Designing a nanobody against an AsnC family regulator

The surface covered by the binder comprised a helix, the loop following it and an adjacent strand of the target, an AsnC family transcriptional regulator from Rhodobacterales. All structures and binding changes described here were computed, not measured.

Target sequence: MTTPLIIQLRCKPGTTYAVANAILLREFHSELYSTSGDFDLLLKVYPPEDADIGYFVDECFKGIEGIERTLTTLTFKAF

Starting nanobody: QVQLQESGGGLVQAGGSLRLSCVASGRLDSDYLHVWFRQAPGKERKFVAAIFQGRPEYAESVKGRFTISRDNAKNTVHLQMNSLKPEDTAVYYCHSAHMRSLEQYWGKGTQVTVSS

Predicted complex (target, then binder):
Amino acid sequence: MTTPLIIQLRCKPGTTYAVANAILLREFHSELYSTSGDFDLLLKVYPPEDADIGYFVDECFKGIEGIERTLTTLTFKAF
Amino acid sequence: QVQLQESGGGLVQAGGSLRLSCVASGRLDSDYLHVWFRQAPGKERKFVAAIFQGRPEYAESVKGRFTISRDNAKNTVHLQMNSLKPEDTAVYYCHSAHMRSLEQYWGKGTQVTVSS
């Protein structure tokens, strides 16, 4: 079992829920949150074992319009 | 299992108004994102409007003309459609998806036809 990625998304104004819905329909997440601050969405994703993380994340969001920035945080060990 | 049922569709003249309703058969908590989509014949489904915890968002093509709202007490999501145009003609679907799980539900659709 891999450790999760924490991915934060900044969305073009007015597109946050369209982006959220596109993610929900693709079902690659385990949790998705609406957030305040510099980002609009935060999601938790468990990548496949031995995945190329950069490629995996790119493919997860490929074709979703409205995403201006992503910030992927790798995790190493849960406490 | 929750079922979603749309109503309020029909035939209306351009410039007219319709109010769609989507009723859920069971309780959906505040962690659901509620969405209206529409699909014209031979085309992909397109996002129309969404509401999450009382905050709405709209596609540019409907902004200012459509209003999404939710009545929590009645488990109902509404789409008020004003200033209707022939290009608004489509089957309208409601969708409710839980933000923190894979749980999601679709309605069967209601036809909206806007004539000139």

Residues are numbered sequentially along each chain, not by an antibody convention. At the outset, the nanobody's CDR1, CDR2 and nearby framework lay against the target helix around Y17 and N21, while CDR3 reached from target L24 to Y33. This design was the first lead, and each step made one replacement in the current lead.

1. Against the current lead, R100Y lost on predicted affinity. In CDR3, the binder's R100 had rested on target Y33. With tyrosine there, the complex could not be modelled reliably, so no new contacts could be assigned. A rigid ring may have fitted less well than a flexible, charged chain.

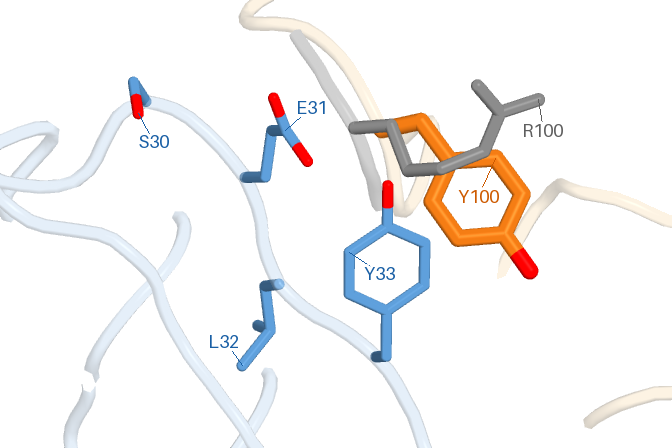
R100Y beside target S30 to Y33, with the old side chain gray, the new one orange and target residues blue. Dashes in these pictures mark polar contacts in a single prediction; a bond that most other predictions lack is treated as absent in the text.

2. E57S was predicted to yield a much looser binder. E57, in CDR2, had touched target G14, T16 and Y17 and hydrogen-bonded to the backbone of the latter two. These residues begin the helix, where exposed amide groups generally welcome a carboxylate. Serine, short and uncharged, probably could not substitute, and no dependable binding position emerged.

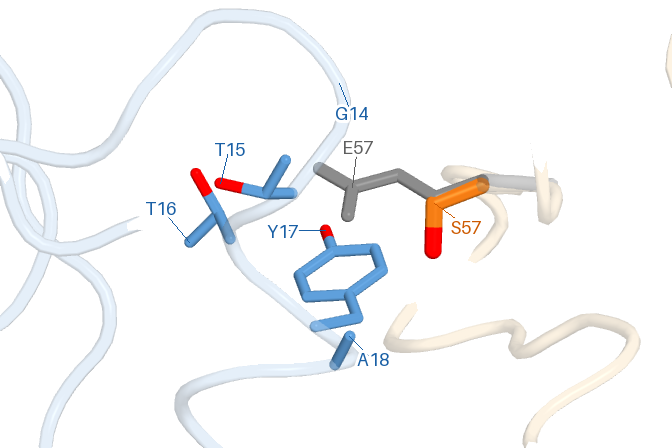
E57S laid onto the earlier design's pose, with target G14 to A18.

3. The Y58E variant performed better than the current lead in the prediction and replaced it. Both tyrosine and glutamate at this CDR2 position only grazed target G14. The binder's framework residue F47 gained contact with target Y17, so the benefit may have been indirect.

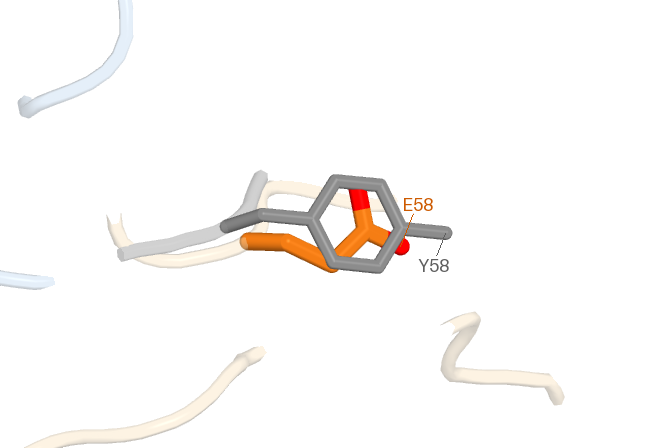
Y58E, with no target residue close enough to be drawn.

4. The M99L variant was modelled to engage the target less strongly than the current lead did. M99, in CDR3, had lain against target L32 and Y33, with a backbone-to-backbone hydrogen bond to L32. Leucine met only target L24, while binder L33 lost target A20 and L24, and binder A97 also lost L24. The shorter, branched side chain apparently unsettled the loop's pairing with the strand.

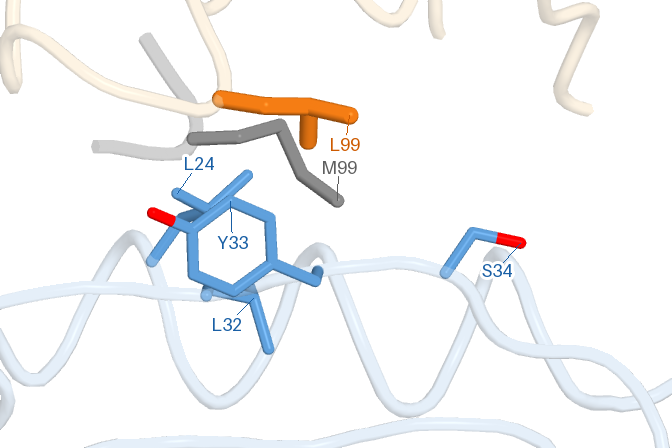
M99L with target L24, L32, Y33 and S34.

5. For E57I, the predicted strength of binding shrank sharply. An isoleucine side chain cannot accept the hydrogen bonds that glutamate had made with the backbone of target T16 and Y17. The variant's placement on the target was uncertain.

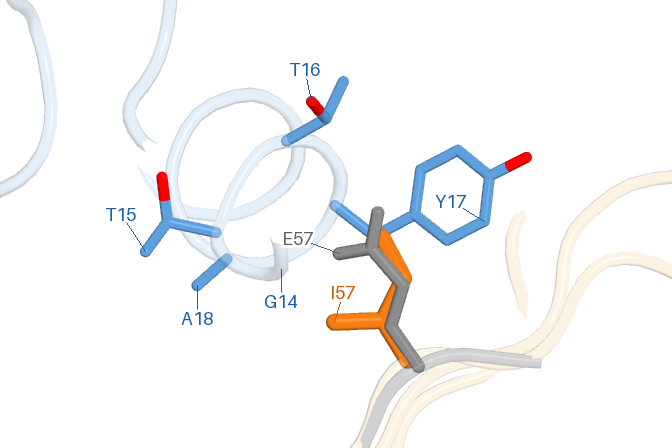
E57I laid onto the earlier design's pose, with target G14 to A18.

6. The computed verdict on L102I was that it stabilized binding, and the variant became the current lead. Leucine and isoleucine at this CDR3 position both leaned on E27 in the target's loop. The contacts did not explain the gain.

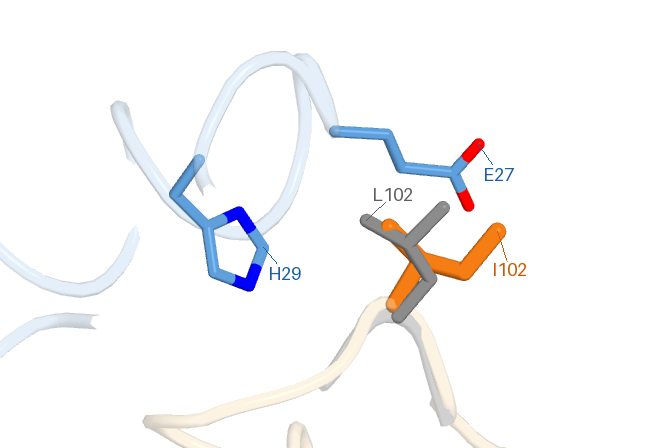
L102I with target E27 and H29.

7. M99D lost heavily on predicted affinity. In the current lead, methionine touched target L24, L32 and Y33 and kept its backbone bond to L32. Aspartate gave no reliable model of the complex, plausibly because a short, charged group suited this largely nonpolar patch poorly. Together with step 4, this suggested a need for a long, flexible, nonpolar chain.

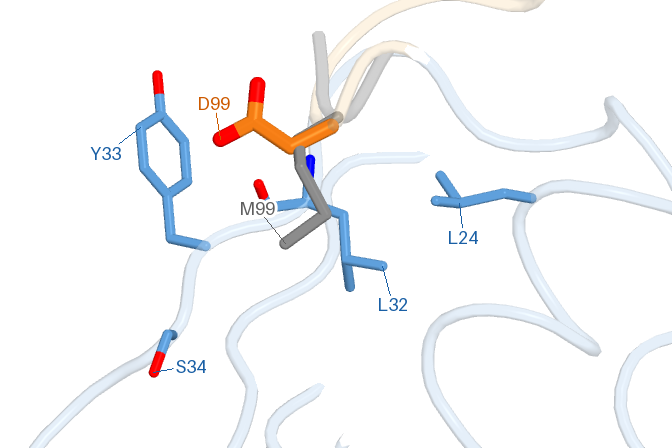
M99D laid onto the earlier design's pose, with target L24 and L32 to S34.

8. A50V was expected to yield a far looser binder. The CDR2 alanine had touched target Y17. Valine also reached A18, and binder E57 gained contact with T15 and a hydrogen bond to the A18 backbone. However, binder F37 shifted from target N21 to L25, F47 lost target Y17, and A97 lost target L24. The extra bulk seemed to disturb the seating of the helix at a cost that the new contacts did not repay.

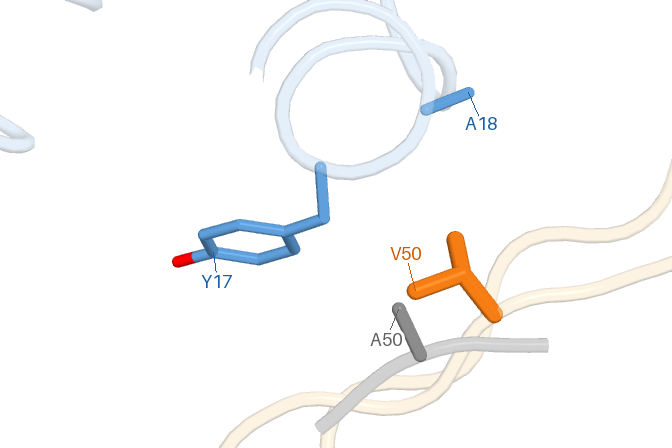
A50V with target Y17 and A18.

9. In the prediction, A97G performed on par with the current lead, which was retained. The CDR3 alanine had rested against target L24, whereas glycine scarcely reached it. The methyl group thus appeared to contribute little on balance.

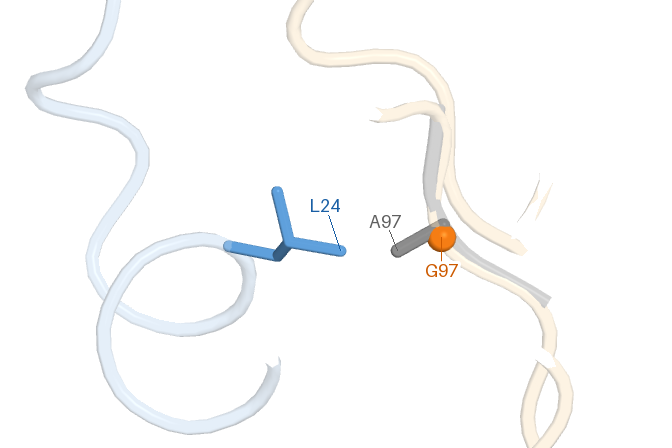
A97G with target L24.

10. The R100N variant was predicted to engage the target far less strongly. Arginine had stretched along target E31 and Y33, while asparagine merely brushed L32 and Y33. Neighboring M99 lost its backbone bond to L32 and its contact with L24, and binder L33 lost target A20. Arginine's length, and perhaps its positive charge near E31, seemed to help hold CDR3 on the strand.

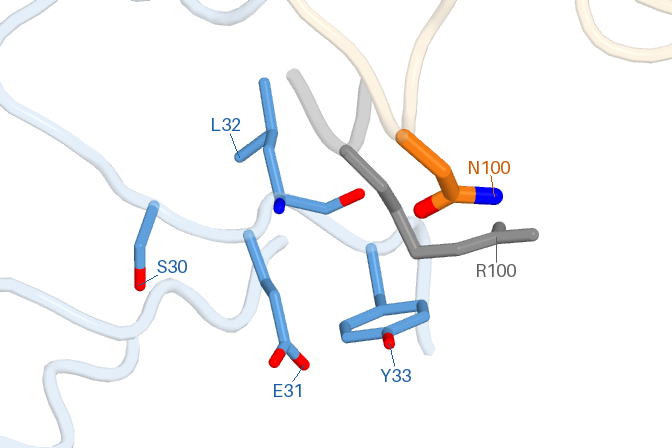
R100N with target S30 to Y33.

11. With E57F, the computed strength of binding fell steeply. Phenylalanine placed a bulky, nonpolar ring where glutamate had hydrogen-bonded to the start of the target helix. No trustworthy arrangement of the complex was found.

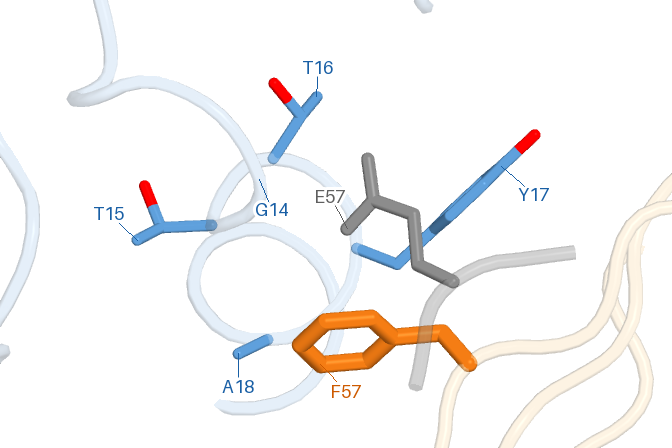
E57F with target G14 to A18.

12. A97V was judged strongly destabilizing for predicted binding. Valine touched target L24 as alanine had, but binder L33 lost target A20 and L24, and binder V35 lost target N21. Since glycine had been tolerated, the likely cause was crowding that lifted CDR1 from the helix.

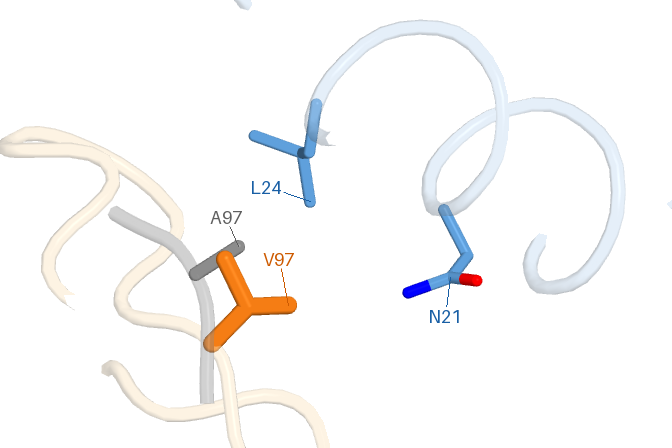
A97V with target N21 and L24.

13. Against the current lead, S101T lost by a wide margin on predicted affinity. The backbone of S101, in CDR3, had hydrogen-bonded to target H29. Threonine lacked that bond and only skimmed H29 and S30, and binder I102 came away from target E27. Branching next to the backbone may have altered the loop's shape.

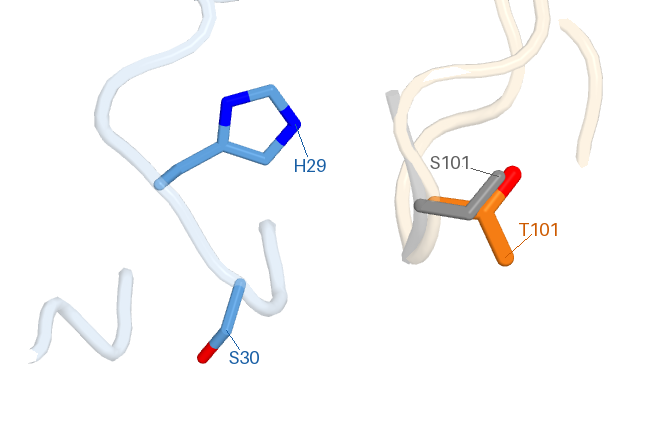
S101T with target H29 and S30.

14. E57Y yielded a much looser binder by computation, again without a credible placement on the target. Tyrosine's hydroxyl apparently could not stand in for glutamate at the backbone of target T16 and Y17. Small, aliphatic and aromatic replacements had all fared badly, pointing to the carboxylate and its reach as the important features.

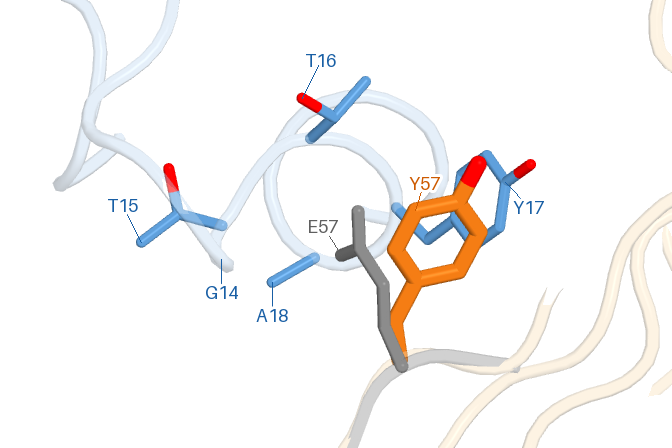
E57Y laid onto the earlier design's pose, with target G14 to A18.

15. S101R was predicted to perform better than the current lead and took its place. Arginine kept serine's backbone hydrogen bond to target H29. Binder I102 gained contact with H29, and binder E57 added contact with target T15 and a hydrogen bond to the A18 backbone. Like serine and unlike threonine, arginine is unbranched next to the backbone, which may have preserved the loop's shape, although why it surpassed serine was less clear.

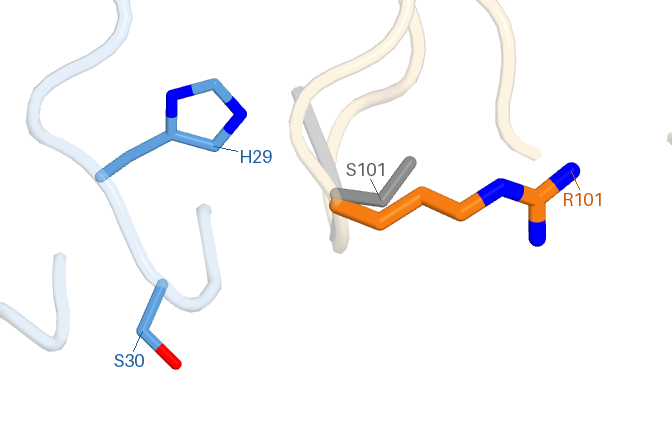
S101R with target H29 and S30.

16. The Q104M variant engaged the target less strongly in the model. Glutamine, in CDR3, had hydrogen-bonded to target E27, whereas methionine simply lay against L25 and E27. Binder H98 lost a backbone bond to target H29, and E57 lost its recent links to T15 and A18. Nonpolar contact seemed a poor exchange for a hydrogen bond to an acidic residue.

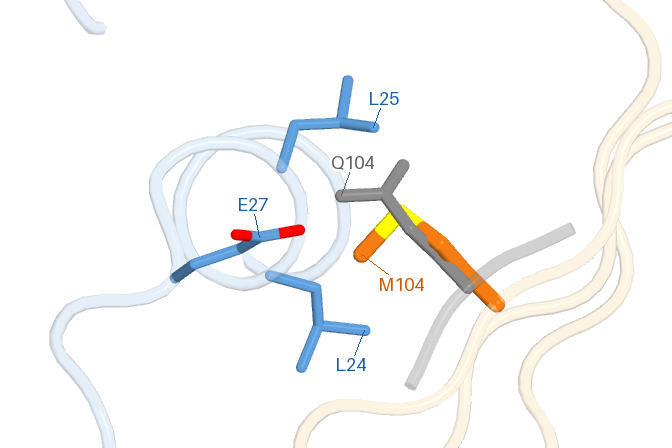
Q104M with target L24, L25 and E27.

17. For R100Y, now made in the current lead, the predicted strength of binding dropped greatly. Arginine had touched target E31 and Y33, but tyrosine kept only Y33. The links from binder H98 to target H29, and from binder E57 to target T15 and A18, also disappeared. As with asparagine, giving up the long, positive chain beside E31 appeared costly.

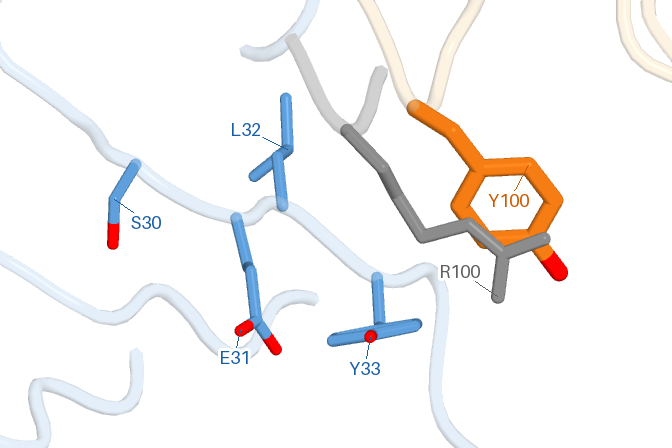
R100Y with target S30 to Y33.

18. The computed verdict on A97L was that it greatly destabilized binding. Where alanine had fitted against target L24, leucine left the complex without a reliable model. This agreed with the crowding inferred for valine.

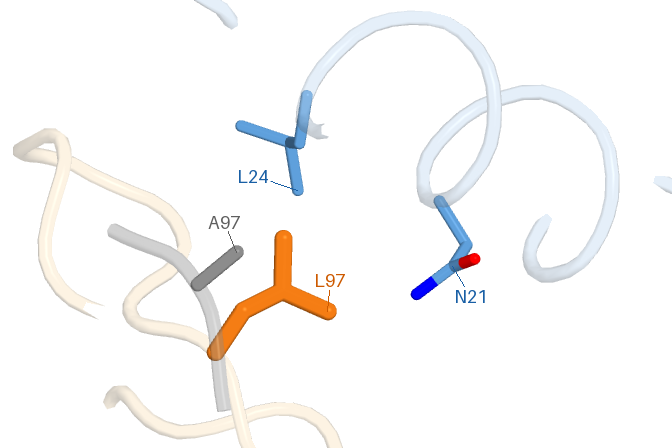
A97L with target N21 and L24.

The best design overall came from step 15 and carried Y58E, L102I and S101R. It was predicted to bind far better than the starting nanobody, and its interface was modelled with confidence.

Final nanobody: QVQLQESGGGLVQAGGSLRLSCVASGRLDSDYLHVWFRQAPGKERKFVAAIFQGRPEEAESVKGRFTISRDNAKNTVHLQMNSLKPEDTAVYYCHSAHMRRIEQYWGKGTQVTVSS

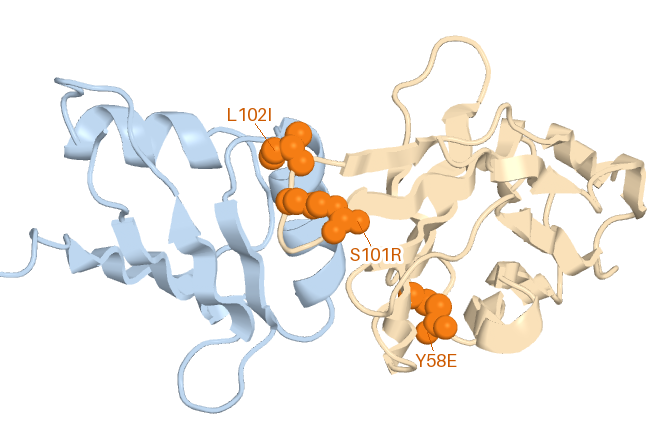
The whole final complex, with the target pale blue, the binder pale orange and side chains that differ from the start as orange spheres.

Along the target helix, the predictions favored glutamate at binder position 57, bonded to the backbone of target T16, Y17 and A18. They also favored small residues where space seemed tight: alanine at 50, and alanine or glycine at 97. Binder L33, V35, F37, F47, F52, R55, H95 and W106 completed the helix contacts but were never varied.

Along the target's loop and strand, the predictions favored methionine at binder position 99 against L24 and L32, arginine at 100 beside E31 and Y33, and a hydrogen-bonding glutamine at 104 facing E27. They preferred arginine at 101, with its backbone bonded to target H29, along with isoleucine at 102 and, at the edge of the interface, glutamate at 58. They argued against removing the carboxylate at 57, adding bulk at 50 or 97, shortening 99, placing tyrosine or asparagine at 100, introducing threonine at 101, or making 104 nonpolar.